# Substitutions in a minibinder against Stn1

Target sequence: MPQQVEYARPTAISSIRSDQVGNKLRLAGRLLCYDNTTNLLLLSSGPSLDCVLVDITLCLAPRRTMPFLREEQVQIMVVGHLERMEERLPCPTLPPYSDPPEVDLSLVLRAILLDPVPELDLALWNASIVNHLPK

Starting binder sequence: MEEIIQQIKDEFAEFERLASESGFSRMRGGHLRQFENYKEKFDELVKSGDEEKLRRLLQVVKDFVNA

The predicted pose of the binder on its target:
Amino acid sequence: MPQQVEYARPTAISSIRSDQVGNKLRLAGRLLCYDNTTNLLLLSSGPSLDCVLVDITLCLAPRRTMPFLREEQVQIMVVGHLERMEERLPCPTLPPYSDPPEVDLSLVLRAILLDPVPELDLALWNASIVNHLPK
Amino acid sequence: MEEIIQQIKDEFAEFERLASESGFSRMRGGHLRQFENYKEKFDELVKSGDEEKLRRLLQVVKDFVNA
Repeated sequence: MPQQVEYARPTAISSIRSDQVGNKLRLAGRLLCYDNTTNLLLLSSGPSLDCVLVDITLCLAPRRTMPFLREEQVQIMVVGHLERMEERLPCPTLPPYSDPPEVDLSLVLRAILLDPVPELDLALWNASIVNHLPK
Repeated sequence: MEEIIQQIKDEFAEFERLASESGFSRMRGGHLRQFENYKEKFDELVKSGDEEKLRRLLQVVKDFVNA
């Protein structure tokens, strides 16, 4: 039987929909804010207001820190599973005067990999996904 | 509990085998950093004997190795 190996699917944050719940996704975006009391961060698609909540609890370890989480606008690659919550999650607090994000507080990516990617061209990343770059 | 622990150790060994082959992009800094985090979580959970969290960690590590 052919194996149904589930690689994380590269996905633009602006394209996340509820019919992707259960899927393993690979996202890239800019860190807008992180709330260390809930372990939720808000990841932005970049030029648009589209955002997604990411729960990083699984990525954390007691004695190892992730200092990049204190840097605003750091570019981050995330791999995880998209989940729908029964209740809306608390949105991390944005910096003052921020535009209100467009985010579904009942959807969360439960991260298994969180990697700062300062070298990534986020515009190219998003364009490649949308165009299904032919290679 | 001992079965879960051994299964997690087996997954760590598989990741280390893949990393030693070099050339995989997932074995660069971010993947290695996350792997070290999972090893630390494992060590702490073994000390505390929290079987439920070890079962959850096993599934997480399996998904991570196949990321």

The target is a CST complex subunit Stn1 N-terminal domain-containing protein from Tulasnellaceae, and the binder is a helical minibinder of 67 residues. The site on the target combines strands bearing K24, R26, V79, H81 and I112 to P116, a stretch of helix and loop from T57 to F68, and residues near the N terminus.

All structures and binding effects here are computed, and none has been tested experimentally. Each variant is made from, and compared with, the best design so far, called the parent sequence.

## Beside the target's helices and connecting loop

Binder R56, in helix 3, only grazes target L58. Is binding lower or higher after R56M?

Prediction: Neither; essentially the same. M56 finds no lasting contact, suggesting a peripheral position, and the parent sequence keeps arginine.

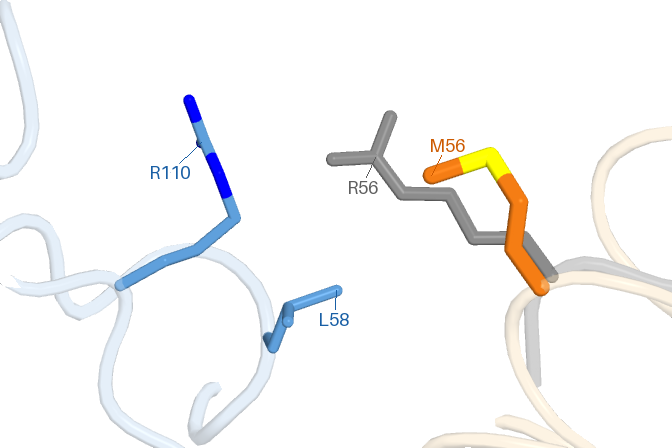
R56M, with the old side chain in gray, the new one in orange, and target L58 and R110 in blue. The close-ups each come from a single predicted structure, whose polar contacts are dashed; the description keeps to bonds found in a majority of the models.

In binder helix 2, R33 brushes target P116, while Q34 hydrogen-bonds to the target's C59 backbone and rests against C59 and L113. Is binding lost with R33F+Q34W?

Prediction: Yes, binding declines sharply. No reliable bound arrangement emerges. Tryptophan may be too bulky to replace the glutamine, though the two substitutions are not separated.

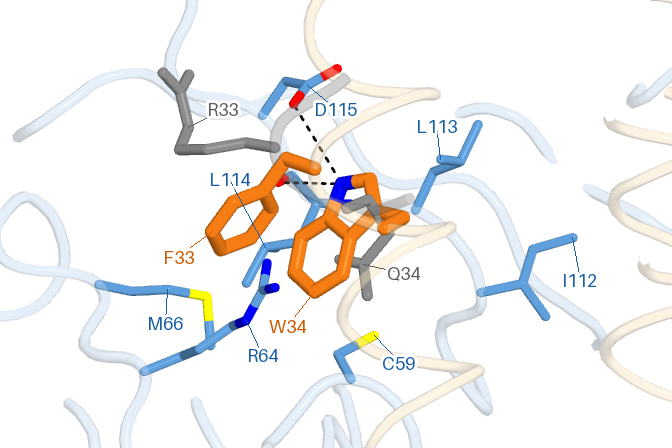
R33F+Q34W near target C59, M66 and L113.

Binder E40 lies against target A61, P62 and R63 and hydrogen-bonds to the R63 backbone. True or false: the E40H variant binds less tightly than the parent sequence.

Prediction: False; binding is roughly equal. H40 only skims target R63 and R64, but binder R33 gains contacts with target M66 and L114, which may compensate. E40 stays.

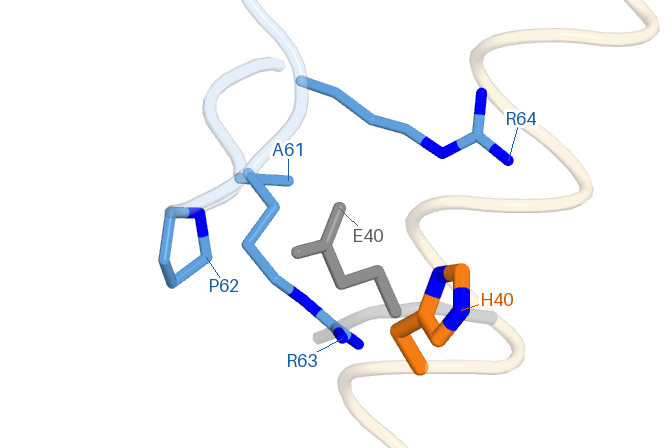
E40H beside target A61 to R64.

## Helix 2 and the binder's C-terminal end

Binder R33 lightly touches target P116, as binder F64 does target I112 and L113. Does R33I+F64E give the target a stronger partner?

Prediction: No, a much weaker one. The binder cannot be placed with confidence. A carboxylate beside two hydrophobic side chains is a plausible cause, although R33I may contribute.

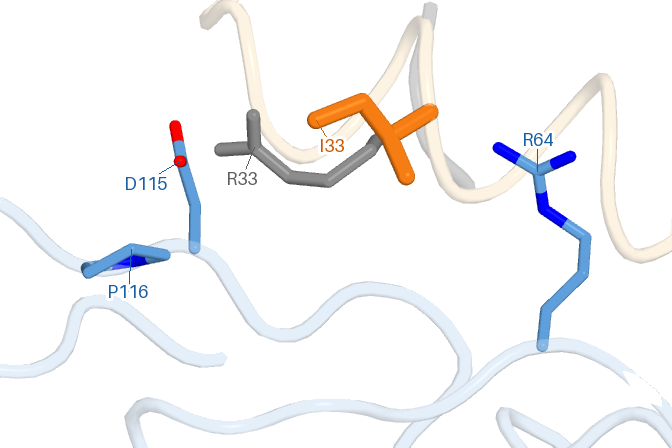
R33I, overlaid on the parent's pose, with target R64, D115 and P116.

Binder E36 leans on target R64, and the backbone of binder N66 hydrogen-bonds to target K24. Is binding lower or higher after E36L+N66Y?

Prediction: Higher, and this variant becomes the parent sequence. Both contacts persist, and Y66 adds packing against target Y7. Binder K41 also gains a bond to the target's L58 backbone, and binder A67 meets target V79. The aromatic contact may help, but neither substitution can be credited alone.

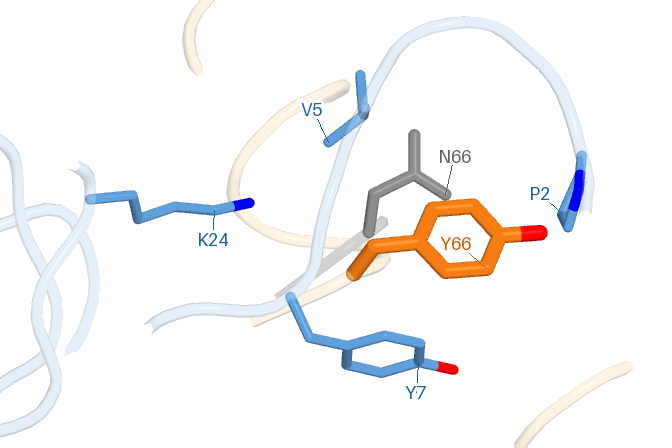
N66Y with target P2, V5, Y7 and K24.

Binder Y38 hydrogen-bonds to the backbone of target I112. Is binding lost with Y38Q?

Prediction: Yes, binding falls steeply. The modeled complex becomes unreliable. Glutamine can also donate a hydrogen bond, but it probably lacks the reach and rigidity that tyrosine brings here.

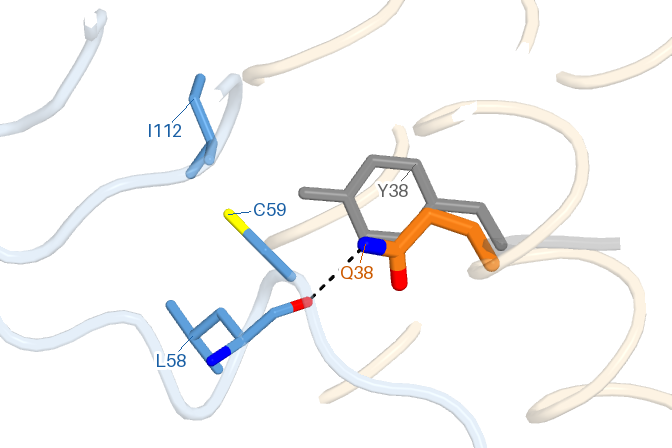
Y38Q with target L58, C59 and I112.

Binder Q34 still bonds to the target's C59 backbone and nestles against C59 and L113. True or false: the Q34K variant binds less tightly than the parent sequence.

Prediction: True, far less tightly. There is no dependable docking position. Lysine likely brings an uncompensated charge into a snug spot suited to a neutral amide.

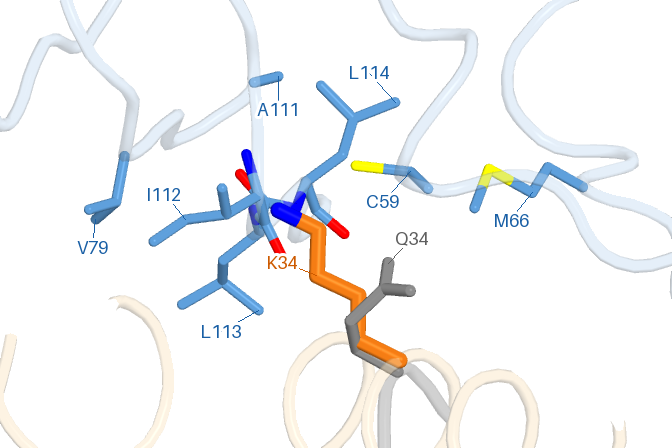
Q34K, overlaid on the parent's pose, near target C59, I112 and L113.

Binder K41 hydrogen-bonds to the target backbone at L58 and L60, while binder K62 just reaches target V5. Does K41H+K62Q give the target a stronger partner?

Prediction: No, a far weaker one. H41 keeps only the L60 bond, Q62 stays marginal, and binder Q34 shifts its bond from target C59 to L58. Histidine may be too short to bridge both backbone sites, though its effect is not isolated.

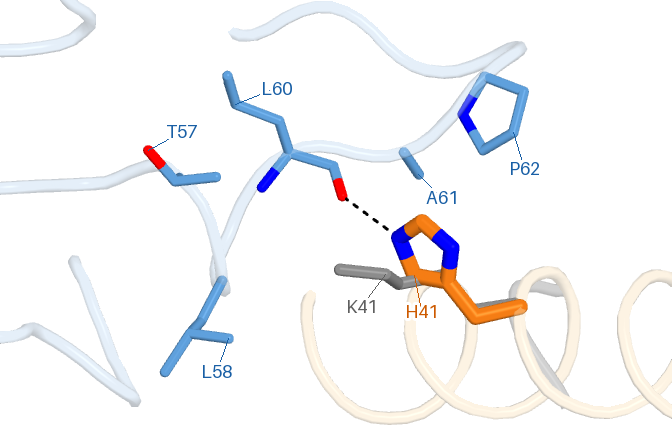
K41H with target T57, L58 and L60 to P62.

Binder E11, in helix 1, has no stable target contact, whereas binder Q34 engages the target's C59 backbone and L113. Is binding lower or higher after E11K+Q34E?

Prediction: Much lower. No trustworthy complex forms in the model. Glutamate has glutamine's shape but cannot donate a hydrogen bond to a backbone carbonyl, making it a likelier cause than E11K.

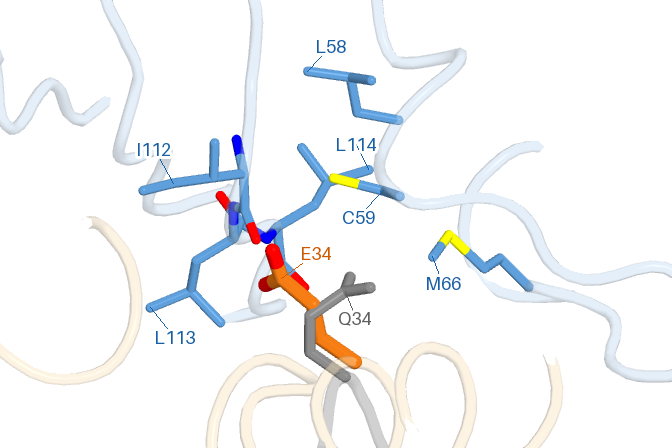
Q34E, overlaid on the parent's pose, near target L58, C59 and L113.

Binder E44 grazes target P62 and R63, and binder F64 sits against target L113. Is binding lost with E44Y+F64Y?

Prediction: Yes, binding declines greatly. Y44 holds no steady contact, and Y64 still meets L113. These small contact changes do not explain so large a loss.

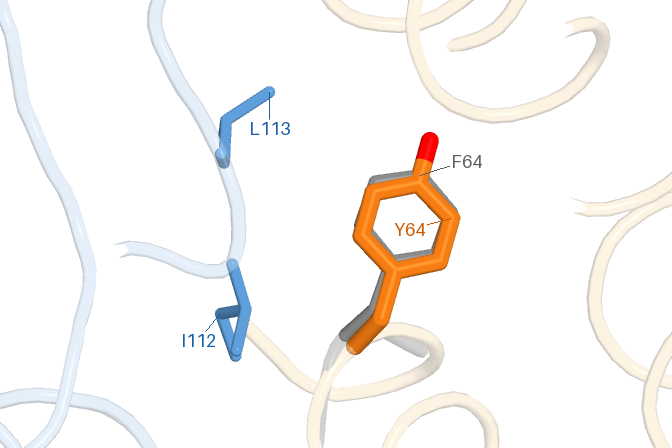
F64Y beside target I112 and L113.

Binder Q34 and Y38 hydrogen-bond to the target backbone at C59 and I112, respectively. True or false: the Q34K+Y38M variant binds less tightly than the parent sequence.

Prediction: True, much less tightly. The binder's placement is uncertain. Q34K is already damaging alone, so any added cost of losing the tyrosine hydroxyl cannot be judged.

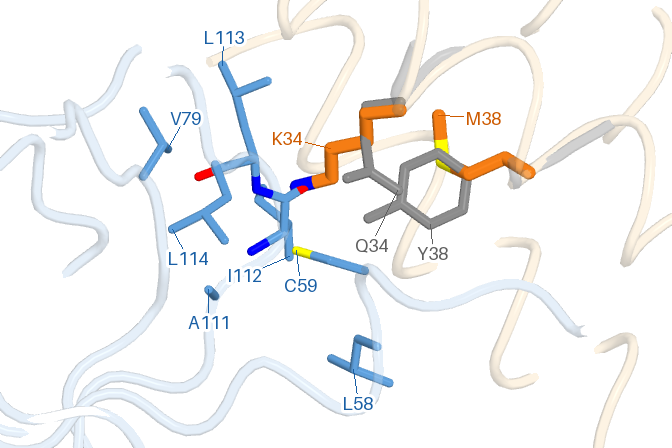
Q34K+Y38M, overlaid on the parent's pose, near target C59, I112 and L113.

Binder E40 covers target A61 to R63, with a backbone hydrogen bond and a salt bridge to R63, and binder K41 bonds to target L58 and L60. Does E40Q+K41R give the target a stronger partner?

Prediction: No, a weaker one. Q40 bonds to target R64 and the P62 backbone, and R41 adds a bond to the target's T57 backbone. The salt bridge is gone, but E40H is tolerated in an earlier parent, so arginine's bulk may also matter.

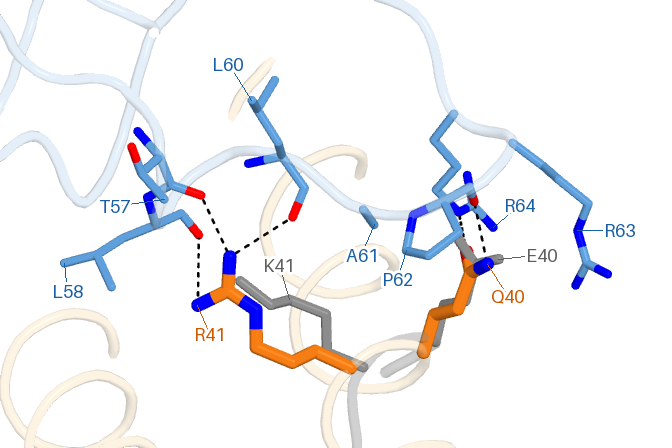
E40Q+K41R along target T57, L58 and L60 to R64.

## Along the target's strands

Binder D63 touches target H81 and hydrogen-bonds through its own backbone to target K24. Is binding lower or higher after D63E?

Prediction: Higher, and D63E joins the parent sequence. E63 keeps both contacts and adds a salt bridge with K24. The extra methylene probably brings the carboxylate within reach of the lysine.

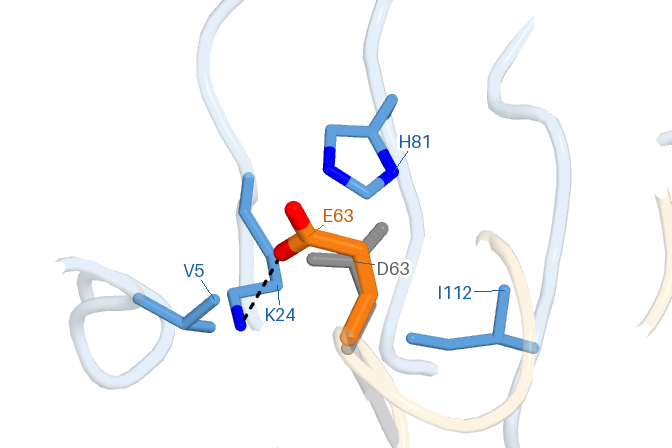
D63E with target V5, K24, H81 and I112.

The binder's R26 hydrogen-bonds to target Y7, and its V60 fits against target L58 and I112. Is binding lost with R26F+V60R?

Prediction: Yes, binding drops heavily. No convincing bound structure results. A long, charged arginine probably fits poorly in valine's hydrophobic niche, and losing the Y7 bond may add to the cost.

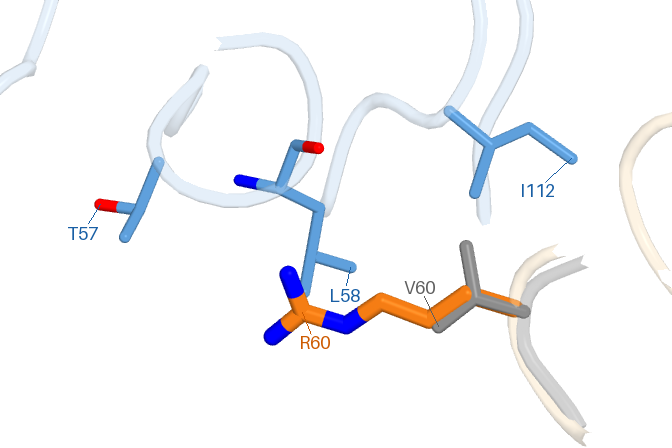
V60R, overlaid on the parent's pose, with target T57, L58 and I112.

Binder K9 makes no lasting contact, while binder A67 touches target V79 and bonds through its backbone to target A8 and R26. True or false: the K9R+A67P variant binds less tightly than the parent sequence.

Prediction: False; binding is about equal. R9 stays off the interface, P67 trades the R26 bond for packing against target L113, and binder R28 gains a salt bridge with target D115. These changes may cancel out, and neither substitution is kept.

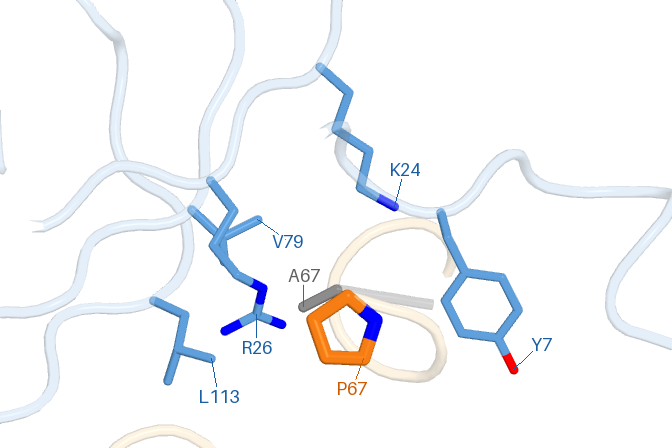
A67P near target R26, V79 and L113.

## The contact face of helix 2

Binder H31 rests on target L113, and binder R33 on target F68. Does H31Y+R33L give the target a stronger partner?

Prediction: Yes, a stronger partner, which becomes the parent sequence. Y31 keeps L113, adds packing against target D115 and hydrogen-bonds to target R26. L33 meets both M66 and F68 of the target. Tyrosine's reach and leucine's hydrophobicity could each help, in unknown shares.

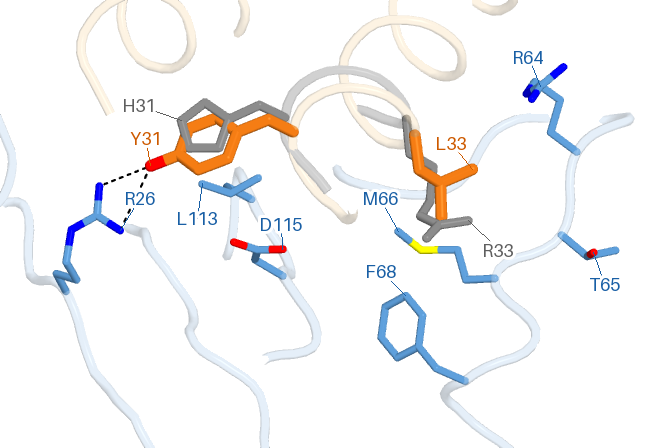
H31Y+R33L with target R26, M66, F68, L113 and D115.

Binder L36 lies against target R64, while binder K41 now bonds to the target's L58 backbone and touches A61. Is binding lower or higher after L36I+K41Q?

Prediction: Neither; essentially the same. I36 retains the R64 contact, and Q41 bonds to the target backbone at L58 and L60, suggesting that a flexible neutral donor can stand in for lysine. The parent sequence is unchanged.

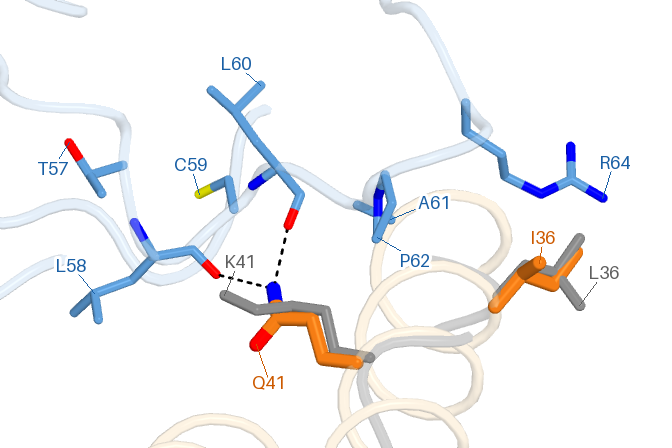
L36I+K41Q with target L58, L60, A61 and R64.

## The whole interface

The best design carries H31Y+R33L+E36L+D63E+N66Y. It has a confidently modeled interface and is predicted to bind far better than the starting binder.

Final binder sequence: MEEIIQQIKDEFAEFERLASESGFSRMRGGYLLQFLNYKEKFDELVKSGDEEKLRRLLQVVKEFVYA

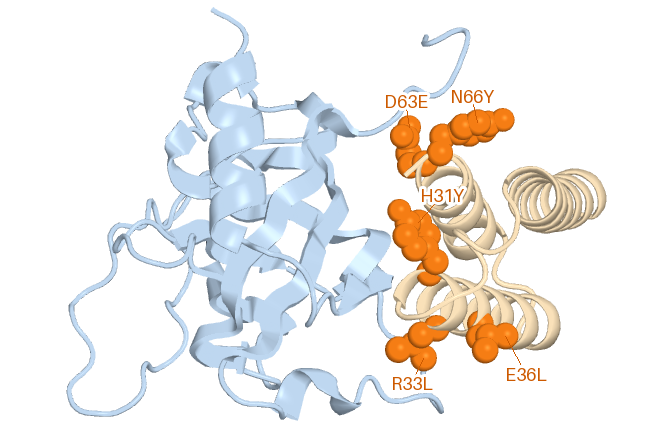
The final complex, with the target pale blue, the binder pale orange, and side chains that differ from the start as orange spheres.

The predictions favor a binder whose helix 2 hydrogen-bonds to the target backbone. The clearest requirements are glutamine at 34, facing target C59, and tyrosine at 38, reaching target I112. Binder N37 also bonds to C59 but is never varied, and position 41 accepts lysine or glutamine. In helix 3, glutamate is preferred over aspartate at 63, opposite target K24.

Paired substitutions give less direct support for hydrophobic V60 and F64 against target L58, I112 and L113, for leucine at 33 against target M66 and F68, for an aliphatic residue at 36, and for tyrosines at 31 and 66.

The predictions argue against charge at 34 and a shorter side chain at 38. Less certainly, they also disfavor bulk at 34, charge at 60 or 64, histidine or arginine at 41, and tyrosines at 44 and 64 together.